# Fitting an antibody to an arginine-rich helical surface

How do you bind a surface that is both charged and greasy? At this site, a cluster of arginines lay beside a patch of methionine, valine, alanine and leucine, with a glutamate close by. A binder had to cover the nonpolar patch while accommodating charges that would otherwise be surrounded by water.

The target was a proteobacterial plasmid stabilization system protein, or possibly one domain of it: MAKIGFSPKSRQDLLDIGDYIAKDNRANARRFVAKLMEQCQRIGNAPMGYVSRDDLAQGLRMAALERYVIFFRVIDNTVRIERVLHGARNLPAILERDGEDSAD

The starting binder was an antibody Fv: VH: EVQLQQSGPGLVKPSQTLSLTCAISGDSINKLLLEWNWIRQSPSRGLEWLGRTYLYLSWFNDYAVSVKSRITINPDTSKNQFSLQLNSVTPEDTAVYYCARETLGGDDEDDEAGIDVWGQGTMVTVSS VL: QAVVTQPASVSGSPGQSITISCTGTSSDVGRLNYVSWYQQHPGKAPKLIIYEVSKRASGISYRFSGSKSGNTASLTISGLQAEDEANYYCSSDDDDISFGGGTKVTVL

Predicted complex (target, then binder):
């Protein structure tokens, strides 16, 4: 089983998702963010069983929960959660910008 | 199975600090989807939620508005325990205090949610 | 500061069905999505019986059922038995957990 780590951007993504839902219903926000984190934990059980998205970024894999997509990489024995994004967003553009930030 | 064992004094003088500890066995305080609560009960007021501590990305606390200025809940991950401190107590703080595990459930329909494990309760009397 | 309101007492004869109401503030449907019910016998800690309005906790009899209509959640106990005599509390989860005042169920 791989250890789970969260990138700085993915940590902010989770906080932003929680804040967005909490504007309407704080109990829903707590429960949904908890479900997202549980799904992230499940990735560590069999990370190579998730679809590759090398088309979006090298080494990237994807999992989903409802309308959200969890992007991660497997680095040694660690799953690094890279982003947690709503599926309606412009995902290729967001991930392209992330790649430019890392190269810098 | 999962058990919550409470400890702490049952008599506290007015203006002092009430301190209780809840030891967790059969589960880990570090698990996701779990939240660790303190709840009290008195004959005149019934059940009253005081607050919770939980680990998402870091440790968070939520406190009931009625006690927010006086309460602290702390996790102790090395001992698999969490504590309650309630400052400046008055006789109105006399109650049975419970620690409790809250499960937030998962994606599966069979995943239970709610406050499903309770400590044995500690009667705390605030009196001279 | 959400308050949920329960009747002080409900009674029934063995074998009958009884219903306990739990009424909250009226304008926020989300406030009643996370209603739980607890049973408490004298001298014991509360026990979770229903969560998320209508789901039975593990090991809870089918005689216990929960429902919601508008701003009122309900616990129904069918086939009332002597061991059902206890206090029953509803709770709602919003920013804070709010417990109802409790309902004493008496089996006649």
């Amino acid at each position: 089983m791989a250890k789970i780590g969260f990138s700085p951007k993915s940590r902010q993504d989770l906080l932003d998702i929680g804040d967005y839902i909490a504007k309407d219903n704080r109990a829903n926000a707590r429960r949904f963010v908890a479900k997202l984190m549980e799904q992230c934990q499940r990735i560590g059980n069999a990370p190579m069983g998730y679809v590759s998205r090398d088309d979006l970024a090298q080494g990237l894999r994807m999992a989903a929960l409802e309308r959200y997509v969890i992007f991660f990489r497997v680095i040694d024995n660690t799953v690094r959660i890279e982003r947690v994004l709503h599926g309606a967003r412009n995902l290729p553009a967001i991930l392209e910008r992330d790649g430019e930030d890392s190269a810098d | 199975e999962v058990q919550l064992q409470q400890s702490g004094p049952g008599l506290v003088k007015p203006s002092q600090t009430l301190s209780l500890t809840c030891a967790i066995s059969g589960d880990s305080i570090n698990k996701l989807l779990l939240e660790w609560n303190w709840i009290r009960q008195s004959p005149s007021r019934g059940l009253e939620w005081l607050g919770r501590t939980y680990l998402y990305l870091s440790w968070f606390n939520d406190y009931a508005v009625s006690v927010k200025s006086r309460i602290t809940i702390n996790p102790d991950t090395s001992k698999n325990q969490f504590s309650l401190q309630l400052n400046s107590v008055t006789p109105e703080d006399t109650a049975v205090y419970y620690c409790a595990r809250e499960t937030l459930g998962g994606d599966d329909e069979d995943d239970e949610a709610g406050i499903d494990v309770w400590g044995q309760g500690t009667m705390v009397t605030v009196s001279s | 500061q959400a308050v949920v309101t329960q009747p002080a007492s409900v009674s029934g004869s063995p074998g009958q069905s009884i219903t306990i109401s739990c009424t909250g503030t009226s304008s926020d449907v989300g406030r009643l999505n996370y209603v739980s019910w607890y049973q408490q016998h004298p001298g014991k800690a509360p026990k979770l019986i229903i969560y998320e309005v209508s789901k039975r906790a593990s090991g809870i009899s089918y005689r216990f059922s929960g429902s919601k209509s508008g701003n009122t959640a309900s616990l129904t106990i069918s086939g009332l038995q002597a061991e059902d005599e206890a206090n029953y509390y509803c709770s709602s989860d919003d920013d804070d957990i709010s417990f109802g005042g409790g309902t004493k169920v008496t089996v006649l």

All the structures and binding effects here were computed, and none was measured. Numbering runs sequentially along each chain. I will label antibody residues VH or VL, so any residue without that label belongs to the target.

## Step 1: VL D95E

According to the structural model, VL D95E left binding about the same. The aspartate, in CDR-L3, had rested against Arg26, and the glutamate did likewise. Keeping the charge while adding one methylene apparently made little difference, so the starting design remained the running best.

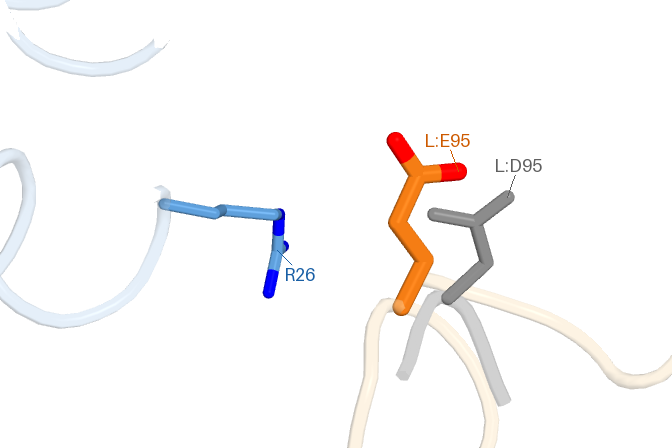
VL D95E beside target Arg26, with the old binder laid onto the new pose, the old side chain gray, the new one orange and the target blue. Here and below, any dashes link polar atoms that lie close in one sampled model; only those that persist from model to model count as bonds in the text.

## Step 2: VH L32Y

Applied to the running best, VH L32Y was predicted to favor binding. This CDR-H1 position lay against Met37 and Gln41 both before and after. A ring with a polar tip may suit that junction of greasy and polar side chains better than leucine does. The neighbors also adjusted: VH Tyr54 reached Arg30 and VH Leu57 reached Leu15, while VH Tyr56 left Met37. We carried the tyrosine forward.

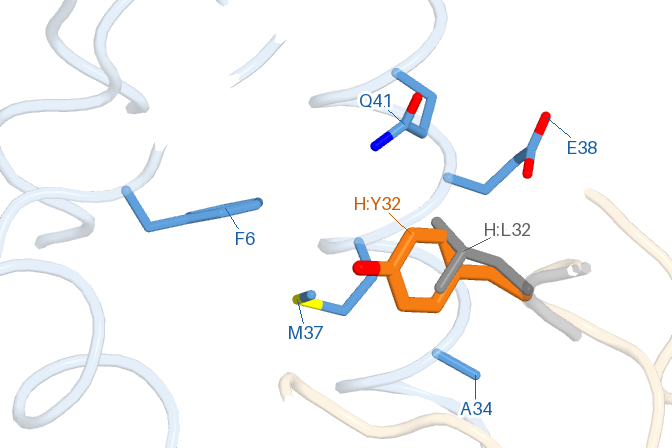
VH L32Y with target Phe6, Ala34, Met37, Glu38 and Gln41.

## Step 3: VH L33Y

The computed affinity of the VH L33Y variant, set against the running best, came out about even. Leucine had touched Ala34 and Glu38, whereas tyrosine kept only Glu38. Elsewhere, VH Leu104 met Arg30, and VL Asp95 lost a salt bridge to Arg26. The exchange of contacts seemed to bring no net benefit, and the leucine stayed.

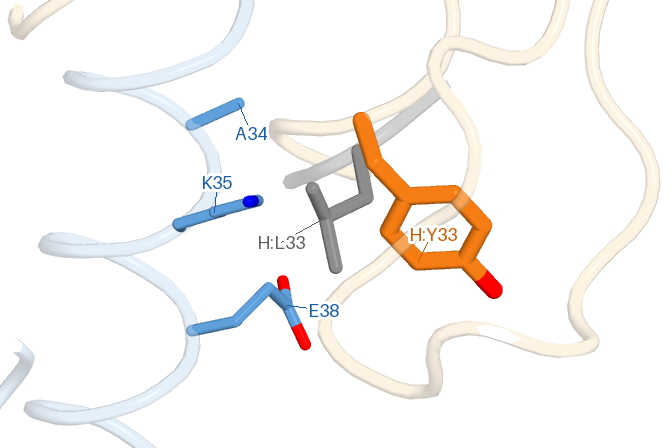
VH L33Y with target Ala34, Lys35 and Glu38.

## Step 4: VH Y54A and VH L104H

In the model, VH Y54A with VH L104H sharply decreased binding. VH Tyr54, in CDR-H2, had leaned on Arg30, and VH Leu104, in CDR-H3, on Arg31. Remember that arginine offers a hydrocarbon stem and a flat face as well as a charge. Losing nonpolar cover there could have been costly, but the variant could not be placed reliably, and we could not separate the two effects. Neither substitution was kept.

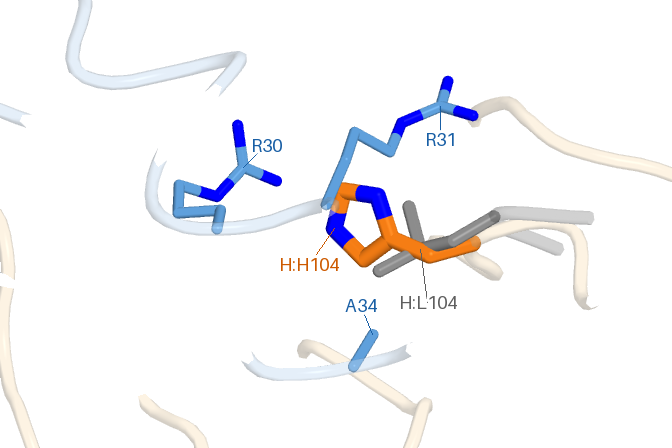
VH L104H with target Arg30, Arg31 and Ala34.

## Step 5: VL Y34R

VL Y34R was predicted to be roughly binding-neutral. The CDR-L1 tyrosine had contacted Ala27, Asn28 and Arg31, with a hydrogen bond to Asn28. Arginine retained only Ala27 and brought its positive charge near Arg26.

The pose shifted, however. VH Glu35 gained a salt bridge to Arg26 and VH Tyr54 a hydrogen bond to Arg30, while other contacts went, including the bridge from VH Glu102 to Arg31. Gains and losses may have canceled, and the running best stood.

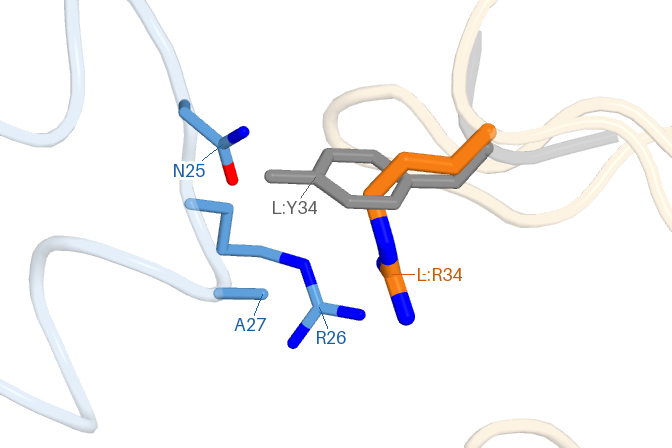
VL Y34R with target Asn25, Arg26 and Ala27, the old binder laid onto the new pose.

## Step 6: VH Y56M and VH E102Q

The predicted affinity of the variant carrying VH Y56M and VH E102Q came out ahead. In CDR-H2, tyrosine had touched only Val33, while the flexible methionine lay across Arg30, Val33 and Ala34. In CDR-H3, glutamine gave up the glutamate's salt bridge to Arg31 and merely grazed Arg30 and Arg31.

The wider packing could have helped, as could shedding a charge that was costly to take out of water, but neither substitution was tested alone. Both entered the running best.

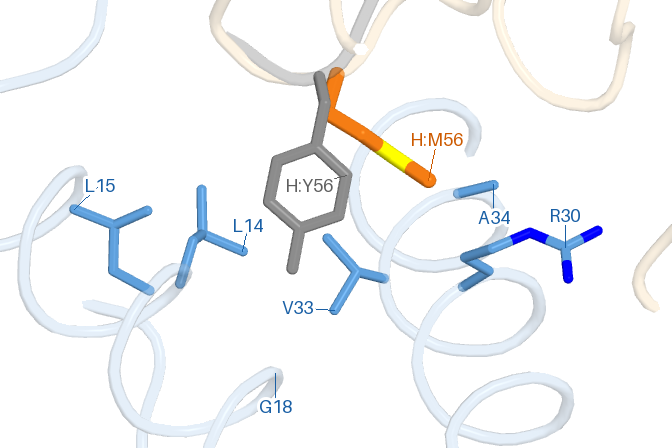
VH Y56M with target residues including Arg30, Val33 and Ala34.

## Step 7: VL D93G

According to the model, VL D93G greatly decreased binding. This CDR-L3 aspartate had formed salt bridges to both Arg30 and Arg31, and glycine made no lasting contact. VL Tyr34 also lost touch with Arg31. That arginine picked up a salt bridge from VL Glu52 and a backbone hydrogen bond with VH Leu104, but these apparently could not replace a carboxylate serving both arginines. We kept the aspartate.

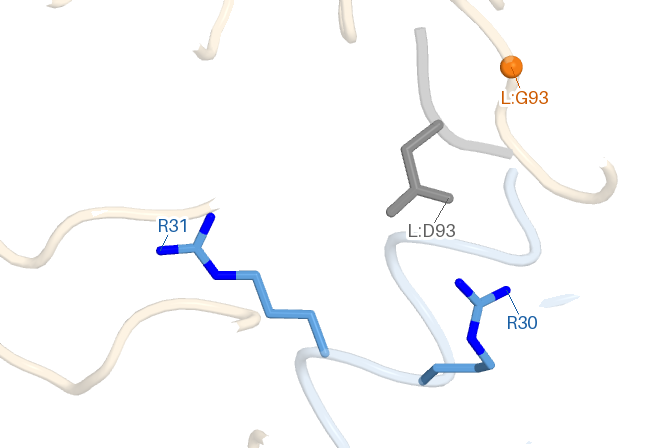
VL D93G with target Arg30 and Arg31.

## Step 8: VH Y32N and VL D94W

Together, VH Y32N and VL D94W were predicted to disfavor binding strongly. The first removed the ring from Met37 and Gln41. The second put a bulky indole in CDR-L3, where aspartate had only brushed Asn25, Arg26, Ala27 and Arg30. Lost packing and crowding were both plausible causes, but no dependable pose emerged to show us. The pair was dropped.

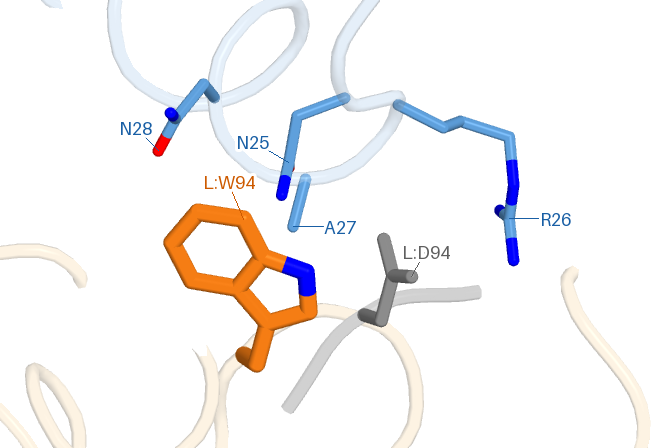
VL D94W with target Asn25, Arg26, Ala27 and Asn28.

## Step 9: VL D93H

The computed affinity of the VL D93H variant came out behind. Histidine lost the salt bridges to Arg30 and Arg31 and just skimmed Ala27. Once again, Arg31 turned to VL Glu52 and VH Leu104. A polar but largely neutral ring seemed a poor stand-in for a negative charge, so the running best was unchanged.

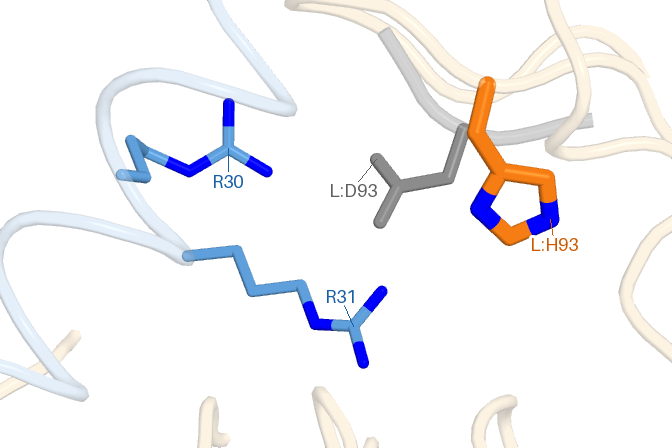
VL D93H with target Arg30 and Arg31.

## Step 10: VH Y54F and VH L104A

In the structural model, VH Y54F with VH L104A decreased binding by a wide margin. Yet phenylalanine still lay against Arg30 and alanine against Arg31, so the contacts did not explain the loss. The missing hydroxyl, the smaller nonpolar surface or both might have mattered. Both original residues stayed.

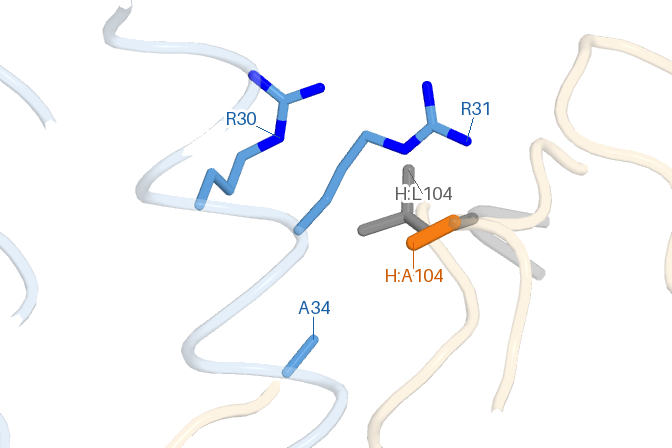
VH L104A with target Arg30, Arg31 and Ala34.

## Step 11: VH M56R

Applied to the running best, VH M56R was predicted to favor binding strongly. Why would an arginine suit such a positive surface? Look at what it touched. It kept methionine's contacts with Val33 and Ala34, extended to Met37, and replaced packing against Arg30 with a hydrogen bond to that residue's backbone. Its long stem probably served the nonpolar patch while its tip found a polar partner. This variant became the running best.

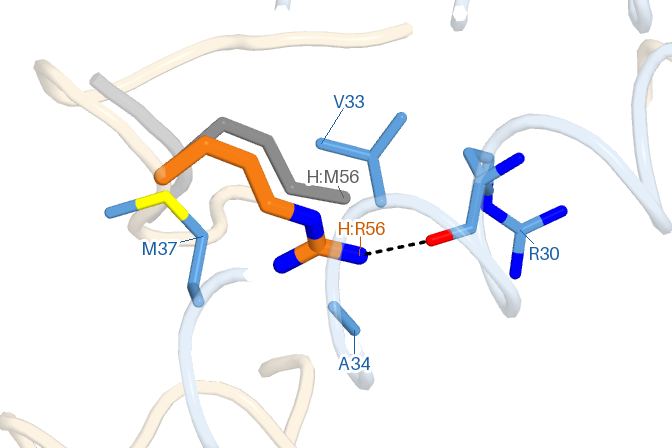
VH M56R with target Arg30, Val33, Ala34 and Met37.

## Step 12: VH Y32N

The predicted affinity of the VH Y32N variant, now a single substitution, fell behind the running best. Asparagine still touched Met37 but no longer reached Gln41. Since leucine had reached both and still done less well than tyrosine, the ring's broad surface probably mattered as well as its reach. We retained the tyrosine.

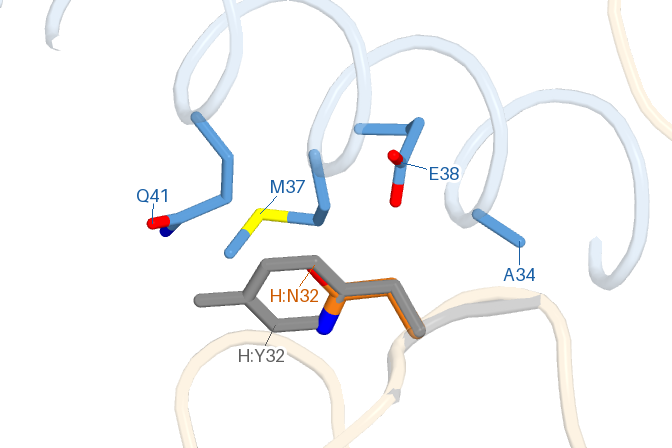
VH Y32N with target Ala34, Met37, Glu38 and Gln41.

## Step 13: VL D93W

According to the model, VL D93W decreased binding. The indole rested against Arg30, but the salt bridges to Arg30 and Arg31 were gone, and VH Arg56 lost Met37. VL Glu52 and VH Leu104 again engaged Arg31, and VL Asp94 gained a backbone hydrogen bond with Arg30. Glycine, histidine and tryptophan had all fallen short here, which pointed to their shared lack of negative charge. The aspartate stayed.

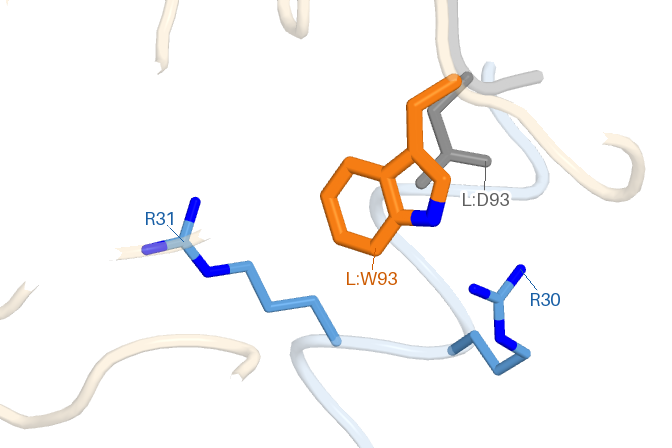
VL D93W with target Arg30 and Arg31.

## Step 14: VH R56W and VL D95Q

The combination of VH R56W and VL D95Q was predicted to disfavor binding heavily. It exchanged the slender arginine along Val33, Ala34 and Met37 for a rigid ring system, and removed the charge that had paired with Arg26. Either could have hurt, and the pose was too uncertain to tell us more. We kept neither.

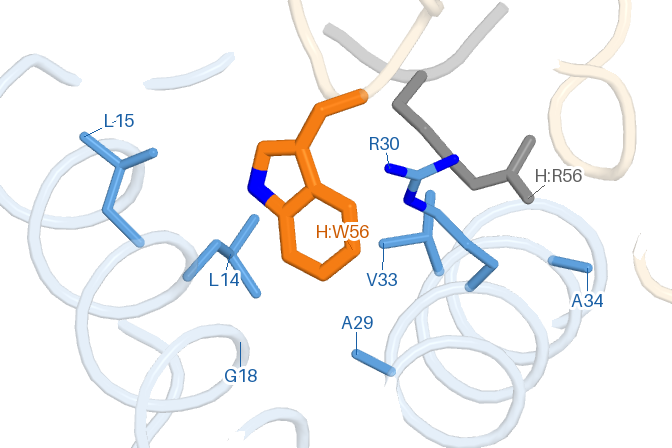
VH R56W with target residues including Arg30, Val33 and Ala34.

## Step 15: VH R56P and VL Y34H

The computed affinity of the variant with VH R56P and VL Y34H came out far behind. Proline still touched Val33 and Met37, but lost Ala34 and the hydrogen bond to the Arg30 backbone, and it may have strained the loop. Histidine hydrogen-bonded to Asn28 and Arg31 and stayed against Arg31, but gave up tyrosine's packing with Ala27 and Asn28. We could not apportion the loss, and both were set aside.

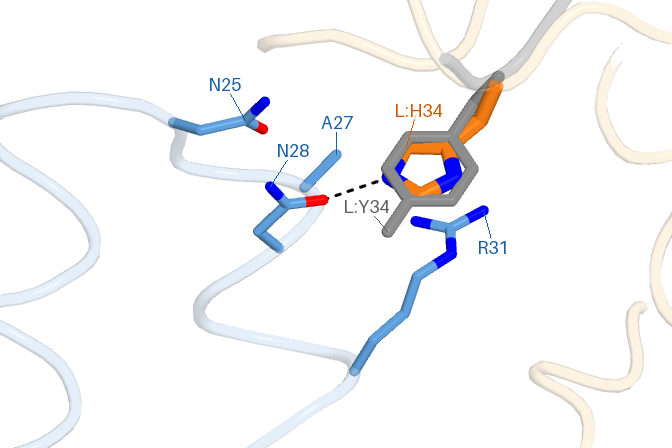
VL Y34H with target Asn25, Ala27, Asn28 and Arg31.

## What the predictions favored

The best design overall was the one from step 11, carrying VH L32Y, VH Y56R and VH E102Q. It was predicted to bind far better than the start, with a confidently modelled interface.

Its sequence was: VH: EVQLQQSGPGLVKPSQTLSLTCAISGDSINKYLLEWNWIRQSPSRGLEWLGRTYLRLSWFNDYAVSVKSRITINPDTSKNQFSLQLNSVTPEDTAVYYCARQTLGGDDEDDEAGIDVWGQGTMVTVSS VL: QAVVTQPASVSGSPGQSITISCTGTSSDVGRLNYVSWYQQHPGKAPKLIIYEVSKRASGISYRFSGSKSGNTASLTISGLQAEDEANYYCSSDDDDISFGGGTKVTVL

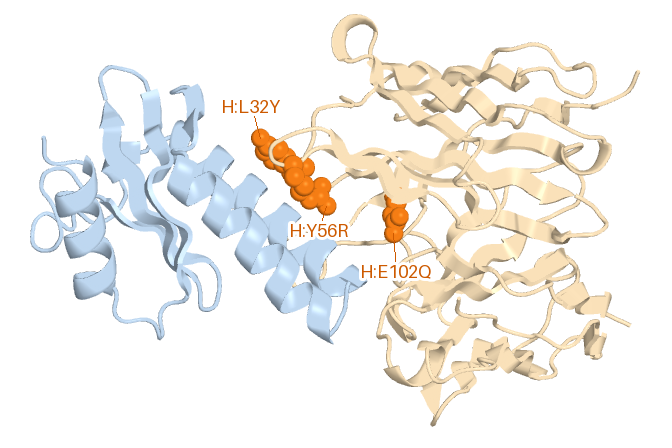
The final complex, with the target pale blue, the binder pale orange and the side chains that differ from the start as orange spheres.

So what did this target want? At Arg30 and Arg31, the predictions favored a well-placed carboxylate at VL 93. Along Val33, Ala34 and Met37, they favored a long, flexible side chain at VH 56 that could hydrogen-bond to the target's backbone. Over Met37 and Gln41, they favored tyrosine at VH 32.

VH Tyr54 and VH Leu104, against the central arginines, looked worth keeping, though they were only changed together. VH Leu57 covered the patch around Phe6 and Leu14, and VH Glu35 and VH Asp107 paired with Arg30 and Arg42, but these positions went untested. VL 95, VH 33 and VL 34 each tolerated a single substitution without gain.

The predictions argued against neutralizing VL 93 or shrinking VH 32 and, less certainly, against tryptophan or proline at VH 56. They favored placing each charge by its local partners, since even this arginine-rich surface was modelled to welcome an arginine in the right spot.